Edits to an antibody Fv modelled against a Streptomyces helicase associated domain-containing protein

The surface covered by the antibody consisted of helices and adjoining loops on the target, a helicase associated domain-containing protein from Streptomyces (possibly one domain of it). All structures and binding effects here were model predictions, and experiments might show otherwise.

Target sequence: MRGAEAFTRGLAALAQYIKRERTVVPRQHTEQITVDGQDHDVRPGVWVSNQKNRRDKLNEQQLAQLAALGLDWA

Starting antibody: VH: EVQLVESGGGLVQPGGSLRLSCAASGFTLTNYSIHWVRQAPGKGLEWVAYIYRLLGFEYYADSVKGRFTISADTSKNTAYLQMNSLRAEDTAVYYCARVDIAFDSSGRSSKYFAYWGQGTLVTVSS VL: DIQMTQSPSSLSASVGDRVTITCRASQSIGNNLAWYQQKPGKAPKLLIYSASRLQSGVPSRFSGSRSGTDFTLTISSLQPEDFATYYCQQISIFSATFGQGTKVEIK

Predicted structure:
């Protein structure tokens, strides 16, 4: 349950970065997003690494969303 | 059964406007990347635009940027292509297609169009 | 932008022939390539995805392979229903790209 909120926040931060910059996010980059009027700082590169380490726990939709952002898990 | 049905094609003057619809059934359209692909008479396939509503992505080919707008209506399970400032070179059959994704054992993805509509003809002429 | 260079643009063949069509990607795309068949007046039909995987319902005489950025569609024994135009294609984050097409005609 908490993982679903964290996934949505990480995905939103990565999507916002890619829409703006159209390139691979640097690992050290911090992206500010706003959810329910609250600002959050996210490191989408770190978050991607965490999703890569837990790939077997992601459902089909989560995998498809990440693949749509250009992520491969080699 | 997954289906896509295009509608809204027709004859239109240069400079005119037309809105195409891509009605989906058998799946929730906004959870997938939906593309428009066109084919001028006697020519090859040309990608036009896509929408991935869930991610908030809309992208366009350079040839249509600023003239075409892609959108989706969740309640109608339908994507739209609004075509403005139409030109003769926009004459084509317009297809919509759904992207499906396959993953290998290492998690590498590949993307492809498994489902296409039947196409709708747009003719831009004086 | 990734360009797909498809060859030949057309070929003539007889029923029973082995047919080979190639695409080259302008940069590495791994196995992210699909092949389509299109007959006049019809939508394209998926044949091969992930470079070499056969779509359900597609005859086993169709196969795909990759060597680096070079991709090949092979029809091992051409049948009358295989006379059509074939396209390769890839999808990226920002766009999709098709090869120019290969028309396979009866000799």
């Amino acid at each position: 349950m908490r993982g679903a909120e964290a996934f949505t926040r990480g995905l939103a931060a990565l999507a916002q970065y890619i829409k703006r910059e159209r390139t691979v996010v640097p690992r050290q980059h911090t992206e500010q997003i706003t959810v329910d009027g609250q600002d959050h700082d996210v490191r989408p590169g770190v978050w991607v690494s965490n999703q890569k380490n837990r790939r077997d726990k992601l459902n089909e939709q989560q995998l498809a969303q990440l693949a749509a952002l250009g992520l491969d898990w080699a | 059964e997954v289906q896509l049905v295009e509608s809204g094609g027709g004859l239109v003057q240069p400079g005119g406007s037309l809105r195409l619809s891509c009605a989906a059934s058998g799946f929730t359209l906004t959870n997938y990347s939906i593309h428009w692909v066109r084919q001028a008479p006697g020519k090859g396939l040309e990608w036009v635009a896509y929408i991935y509503r869930l991610l908030g992505f809309e992208y366009y080919a350079d040839s249509v940027k600023g003239r075409f707008t892609i959108s989706a209506d969740t309640s109608k399970n339908t994507a739209y292509l609004q075509m403005n400032s139409l030109r003769a070179e926009d004459t084509a059959v317009y297809y919509c297609a759904r992207v499906d994704i396959a993953f290998d054992s290492s998690g590498r993805s590949s993307k492809y169009f498994a489902y296409w509509g039947q196409g709708t003809l747009v003719t831009v002429s004086s | 932008d990734i360009q797909m260079t498809q060859s030949p643009s057309s070929l003539s063949a007889s029923v029973g022939d082995r047919v080979t069509i190639t695409c080259r990607a302008s940069q590495s795309i791994g196995n992210n390539l699909a092949w389509y068949q299109q007959k006049p007046g019809k939508a394209p039909k998926l044949l091969i995805y992930s470079a070499s995987r056969l779509q359900s319902g597609v005859p086993s005489r169709f196969s795909g392979s990759r060597s680096g950025t070079d991709f090949t569609l092979t029809i091992s024994s051409l049948q009358p229903e295989d006379f059509a135009t074939y396209y390769c294609q890839q999808i990226s984050i920002f766009s999709a790209t098709f090869g120019q097409g290969t028309k396979v005609e009866i000799k």

Residues were numbered sequentially along each chain, without an antibody numbering scheme. Each mutant was made from the running best, initially the starting antibody, and compared with it.

Mutant 1. With heavy-chain N31D, the complex was predicted to remain about as stable as before. Asn31, in CDR-H1, only grazed target Gln61, as did Asp. The added negative charge apparently mattered little at this edge of the interface.

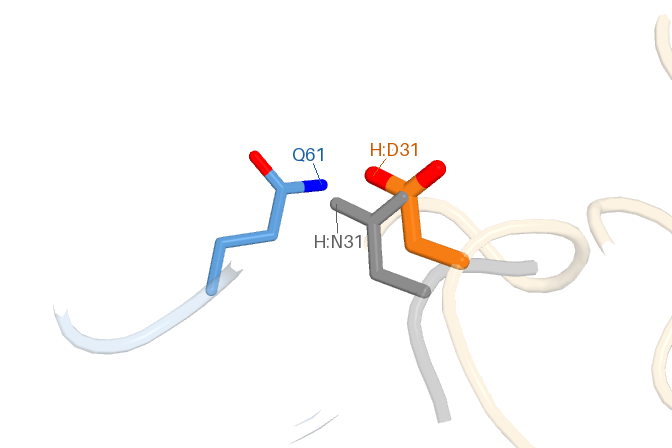
Heavy-chain N31D beside target Gln61, with the old side chain gray, the new one orange and target residues blue. Here and below, any dashes link polar atoms that lie close in one sampled model; only those that persist from model to model count as bonds in the text.

Mutant 2. Heavy-chain F103K: predicted binding deteriorated versus the running best. Phe103, in CDR-H3, had rested on target Leu63 and Ala67, whereas the Lys mutant could not be placed reliably. A charged group probably suited this nonpolar patch poorly.

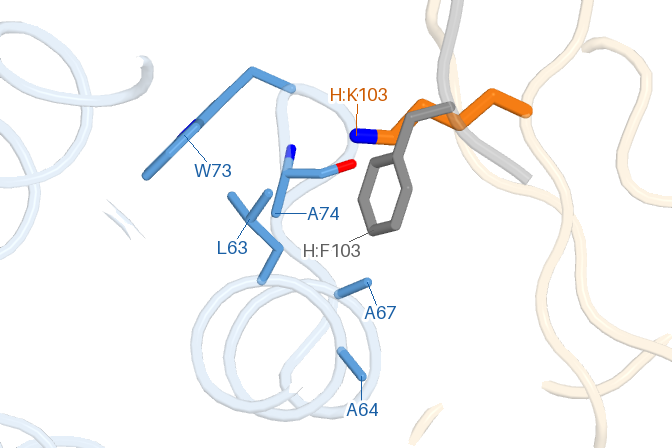
Heavy-chain F103K with target Leu63, Ala64, Ala67, Trp73 and Ala74.

Mutant 3. When heavy-chain S109R was present, the modelled hold on the target loosened greatly. Ser109, in CDR-H3, had hydrogen-bonded to target Asp72 through both backbone and side chain. Arg could in principle pair with Asp, but no dependable structure emerged, perhaps because it was too long for this close approach.

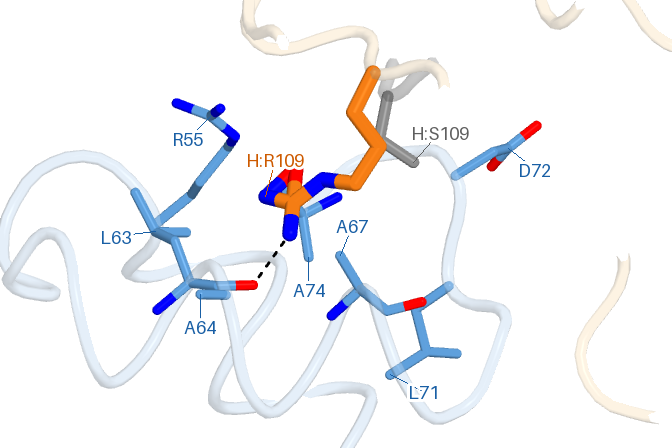
Heavy-chain S109R with target residues including Arg55, Leu71 and Asp72.

Mutant 4. With heavy-chain S106T + light-chain F94G, predicted binding weakened sharply. Ser106, in CDR-H3, had merely brushed target Arg55, Trp73 and Ala74, while Phe94, in CDR-L3, lay against target Ile18 and Arg22. The mutant's pose was uncertain. Losing the aromatic ring seemed the likelier cause, although the edits were not separated.

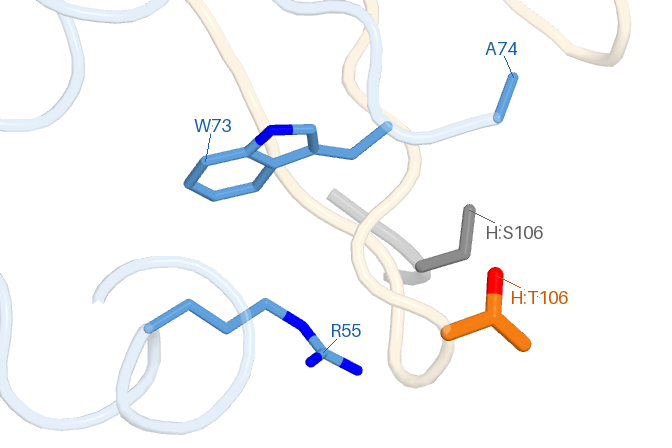
Heavy-chain S106T with target Arg55, Trp73 and Ala74.

Mutant 5. With heavy-chain F103L, computed binding came out about equal to that of the running best. Leu kept the contact with target Leu63 but lost Ala67, while heavy-chain Tyr59 gained packing on target Arg22 and heavy-chain Ile101 on target Ala68. An aromatic ring appeared dispensable, though the edit was not kept.

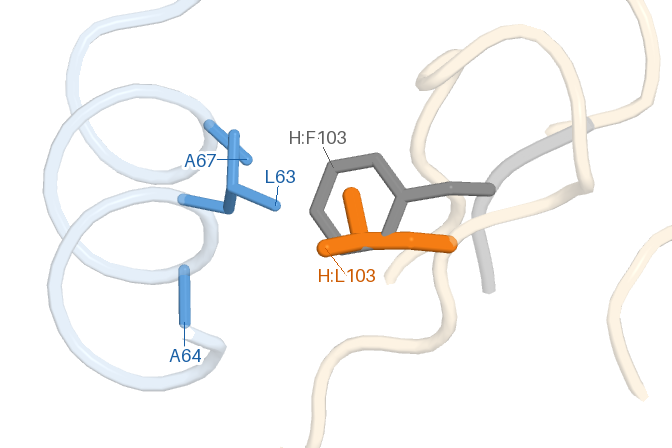
Heavy-chain F103L with target Leu63, Ala64 and Ala67.

Mutant 6. Owing to light-chain I93H, the complex was predicted to weaken. Ile93, in CDR-L3, had sat against target Leu69 and Gly70, and the His mutant had no well-defined pose. A polar ring was presumably a poor substitute for a branched hydrocarbon there.

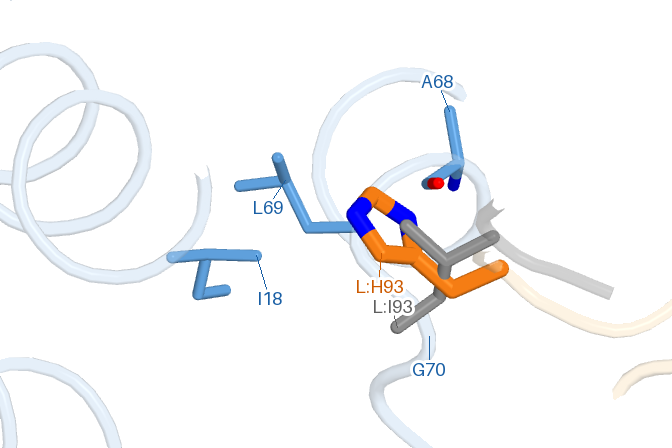
Light-chain I93H with target Ile18, Ala68, Leu69 and Gly70.

Mutant 7. Heavy-chain L55G + S109L: modelled binding fell below that of the running best. Leu55, in CDR-H2, had covered target Leu11 and Leu69, and Ser109 had bonded to target Asp72. The new contacts could not be established. Either edit could have been responsible, since Gly removed a hydrophobic side chain and Leu removed a hydroxyl.

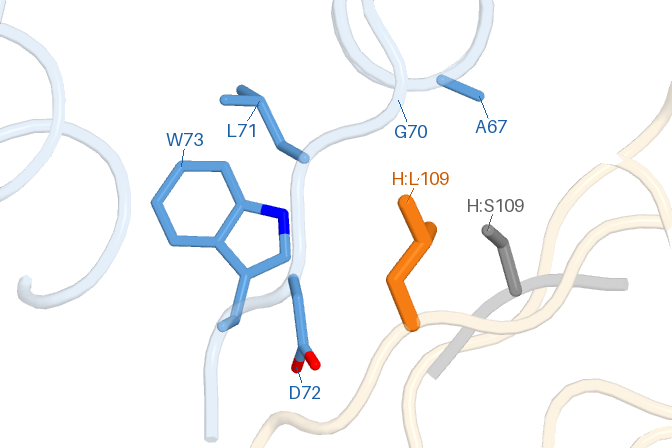
Heavy-chain S109L with target residues including Leu71, Asp72 and Trp73.

Mutant 8. With heavy-chain N31I present, the predicted hold on the target was essentially unchanged. The faint touch of Asn31 on target Gln61 gave way to no consistent contact. As Asn, Asp and Ile fared alike, this position seemed to contribute little.

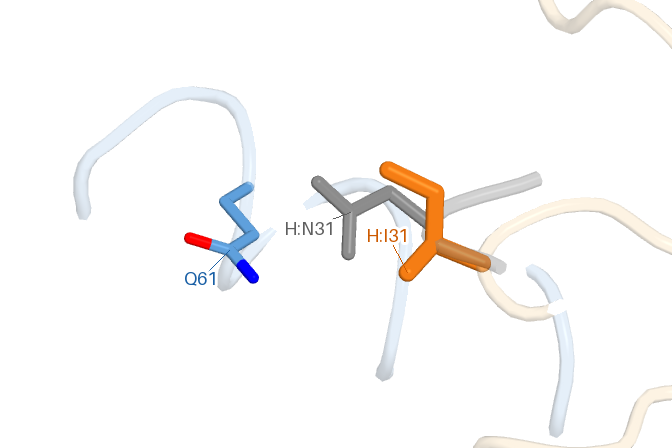
Heavy-chain N31I beside target Gln61.

Mutant 9. With heavy-chain F103H, predicted binding weakened. The packing of Phe103 on target Leu63 and Ala67 was replaced by an uncertain arrangement. Since Leu had been tolerated and His had not, nonpolar character probably counted for more than ring shape.

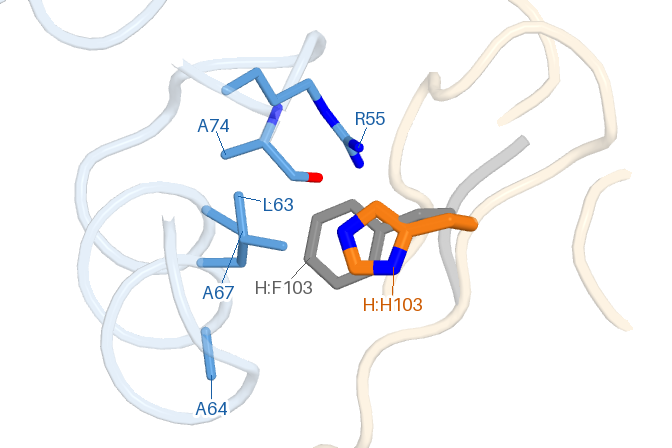
Heavy-chain F103H with target residues including Leu63, Ala64 and Ala67.

Mutant 10. With heavy-chain F103V, modelled binding came out level with that of the running best. Like Leu, Val retained target Leu63 and gave up Ala67, and heavy-chain Ile101 again picked up target Ala68. Even a small hydrophobic side chain seemed sufficient, but Phe was retained.

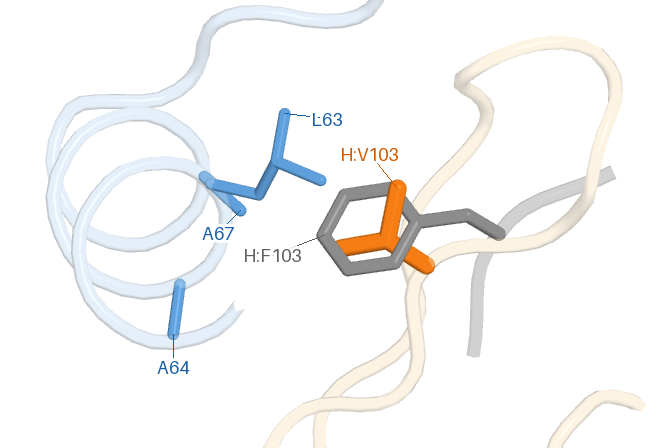
Heavy-chain F103V with target Leu63, Ala64 and Ala67.

Mutant 11. With heavy-chain S106Y, the computed complex stayed about as strong as before. Tyr, like Ser, only skimmed target Arg55, Trp73 and Ala74, so its extra bulk added no real packing. This tolerance further suggested that light-chain F94G had caused the loss in mutant 4.

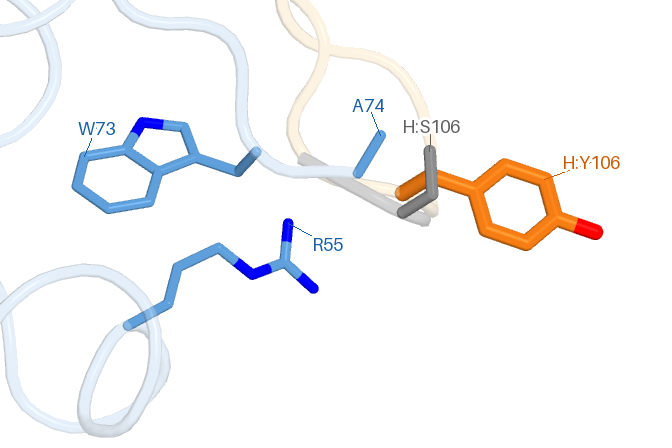
Heavy-chain S106Y with target Arg55, Trp73 and Ala74.

Mutant 12. Heavy-chain Y59I: predicted binding improved over the running best. Tyr59, in CDR-H2, had lightly touched target Ile18, Lys19 and Arg22. Ile made no lasting contact, so its own interactions did not explain the gain. Light-chain Ile93 now packed on target Ile18, possibly because the smaller residue let neighboring loops settle. The edit was carried forward.

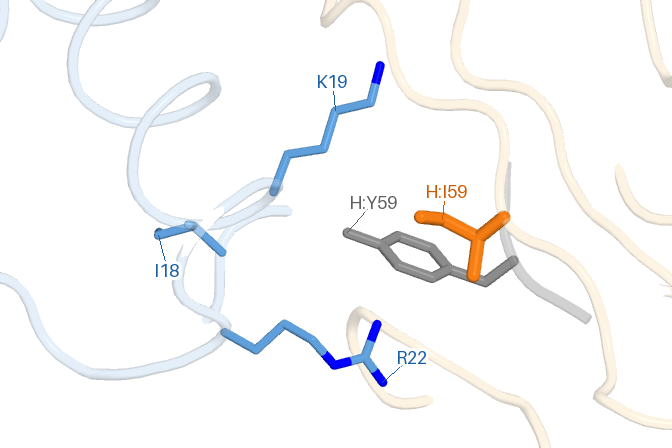
Heavy-chain Y59I with target Ile18, Lys19 and Arg22.

Mutant 13. When heavy-chain L55Q + F57E were present, the predicted hold on the target loosened greatly. In the running best, Leu55 contacted target Leu11, Gln65 and Leu69, and its CDR-H2 neighbor Phe57 contacted target Ala15, Lys19 and Leu69. The mutant could not be positioned with confidence. Two polar groups over a largely hydrophobic patch probably cost more than any attraction between Glu and target Lys19 could repay.

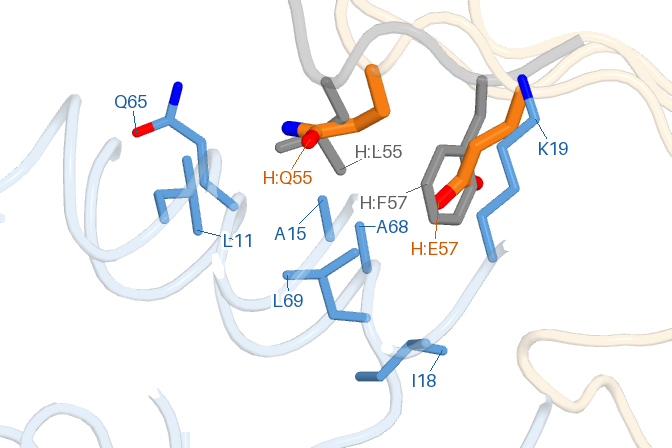
Heavy-chain L55Q + F57E with target residues including Leu11, Ala15, Lys19 and Leu69.

Mutant 14. With heavy-chain Y52Q + K111W, modelled binding weakened. In CDR-H2, Tyr52 had packed on target Ala68, which Gln scarcely reached. In CDR-H3, Lys111 had hydrogen-bonded to the backbone of target Ala67, whereas Trp lay on Ala68, as heavy-chain Leu55 now did too. Heavy-chain Ile101, Phe103 and Arg108 lost their packing on target Ala64, Leu63 and Ala74, respectively. This suggested a displaced CDR-H3, but neither edit could be singled out.

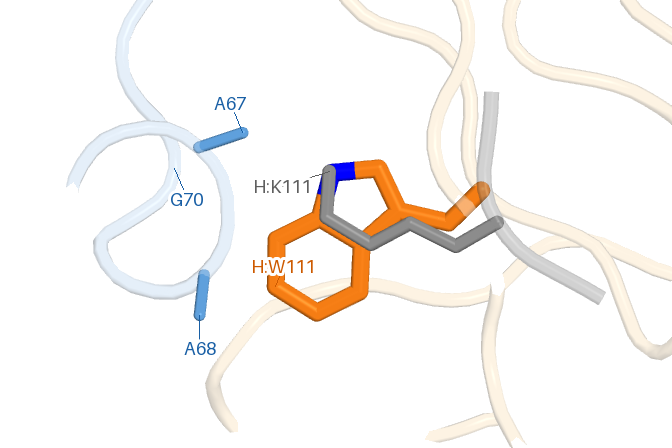
Heavy-chain K111W with target Ala67, Ala68 and Gly70.

Mutant 15. With heavy-chain L55V + light-chain F94S, predicted binding came out far weaker than for the running best. Leu55 had met target Leu11, Gln65 and Leu69, and Phe94 had met target Ile18 and Arg22. No reliable pose remained. As in mutant 4, a large loss accompanied removal of the Phe94 ring, again alongside a second edit.

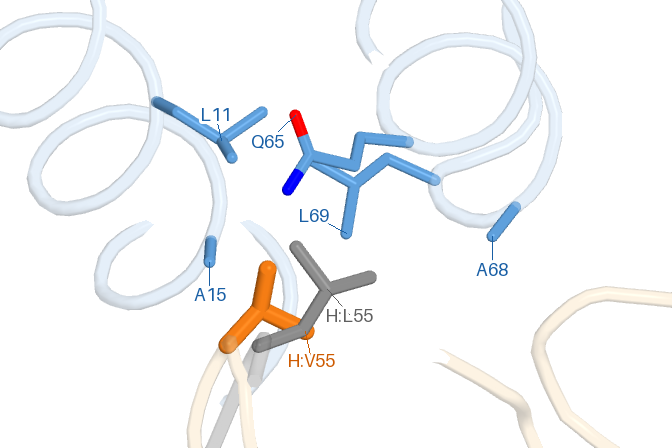
Heavy-chain L55V with target residues including Leu11, Gln65 and Leu69.

Mutant 16. Owing to heavy-chain G107L, the complex was predicted to strengthen. Gly107, in CDR-H3, had formed a backbone hydrogen bond with target Trp73 in the starting antibody, but in the running best it only grazed Trp73 and Arg55. Leu packed on both and on target Leu63, plausibly filling nonpolar space that Gly had left empty. The edit joined heavy-chain Y59I in the running best.

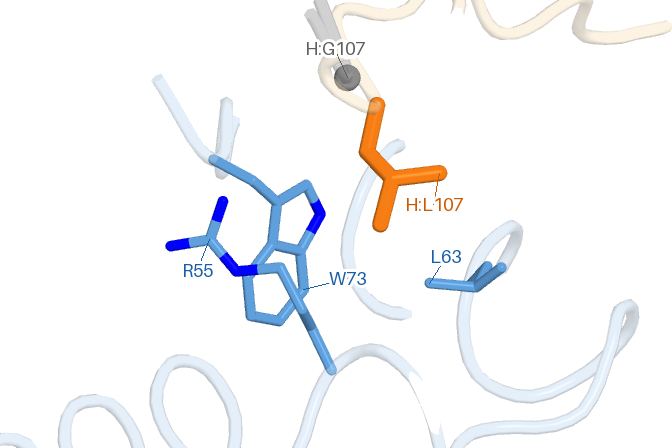
Heavy-chain G107L with target Arg55, Leu63 and Trp73.

Mutant 17. Heavy-chain F103Y: computed binding deteriorated versus the running best. Tyr kept target Leu63, lost Ala67 and hydrogen-bonded to the backbone of target Ala64, while the heavy-chain Ser106 backbone bonded to target Arg55. The new bonds perhaps failed to offset burial of a hydroxyl, consistent with the results for Lys and His.

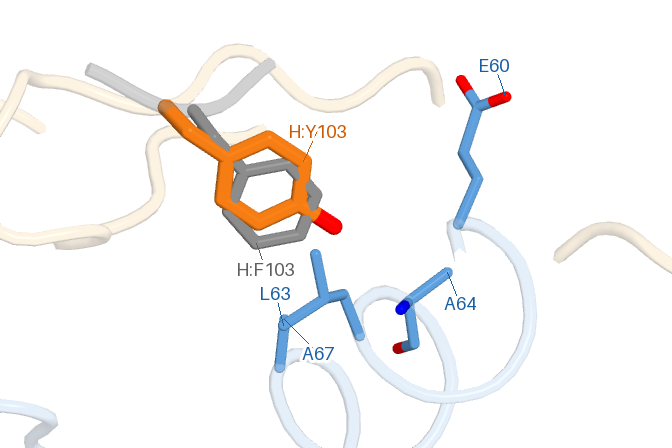
Heavy-chain F103Y with target Glu60, Leu63, Ala64 and Ala67.

Mutant 18. When heavy-chain L55V + F57M were present, the predicted hold on the target tightened. Val55 kept target Leu69 and exchanged Leu11 for Gln65. Met57 preserved the contacts of Phe with target Ala15, Lys19 and Leu69, and heavy-chain Leu54 gained target Gln61. Two smaller, still hydrophobic side chains may have seated the loop better, though neither could be credited alone. Both edits were kept. Tolerance of Val55 here pointed to light-chain F94S as the likelier problem in mutant 15.

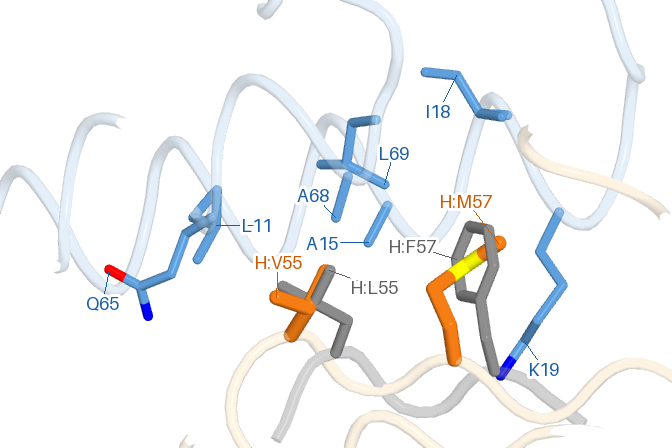
Heavy-chain L55V + F57M with target residues including Leu11, Ala15, Lys19, Gln65 and Leu69.

The best design overall carried heavy-chain L55V + F57M + Y59I + G107L and an unchanged light chain. It was predicted to bind far better than the starting antibody, with moderate confidence in the modelled interface.

Final antibody: VH: EVQLVESGGGLVQPGGSLRLSCAASGFTLTNYSIHWVRQAPGKGLEWVAYIYRLVGMEIYADSVKGRFTISADTSKNTAYLQMNSLRAEDTAVYYCARVDIAFDSSLRSSKYFAYWGQGTLVTVSS VL: DIQMTQSPSSLSASVGDRVTITCRASQSIGNNLAWYQQKPGKAPKLLIYSASRLQSGVPSRFSGSRSGTDFTLTISSLQPEDFATYYCQQISIFSATFGQGTKVEIK

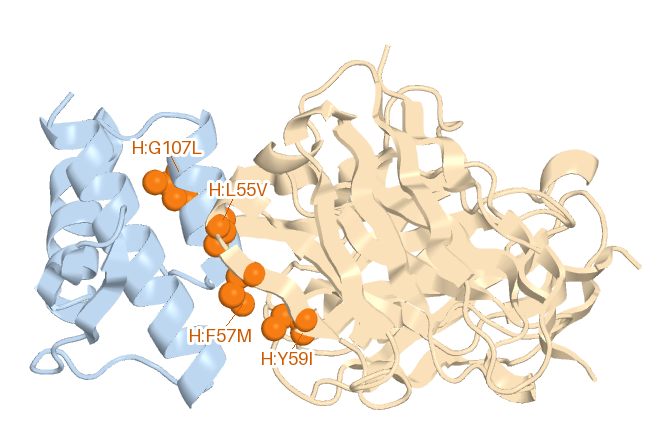
The final complex, with the target pale blue, the antibody pale orange and side chains differing from the start as orange spheres.

The predictions favored hydrophobic coverage of this target. At heavy-chain 55 and 57, Val and Met together suited the patch around target Ala15 and Leu69. Heavy-chain 103 called for a nonpolar residue (Phe, Leu or Val) against target Leu63, and heavy-chain 107 did better with Leu against target Arg55 and Trp73. Light-chain Ile93 on target Leu69 and Gly70 appeared worth keeping, as did light-chain Phe94 on target Ile18 and Arg22, although Phe94 was only changed in paired edits. Ile was preferred to Tyr at heavy-chain 59, apparently indirectly, while heavy-chain 31 and 106 offered little.

Heavy-chain Tyr52, Leu54 and Ile101 completed the packing along the target helix from Gln61 to Ala68. Polar support came from heavy-chain Lys111 bonding to the target Ala67 backbone, and from the heavy-chain Gly56 backbone and Glu58 engaging target Lys19. The predictions disfavored polar or charged residues at the hydrophobic positions, Arg at heavy-chain 109, and paired edits that stripped light-chain 94 of its ring or replaced heavy-chain Tyr52 and Lys111.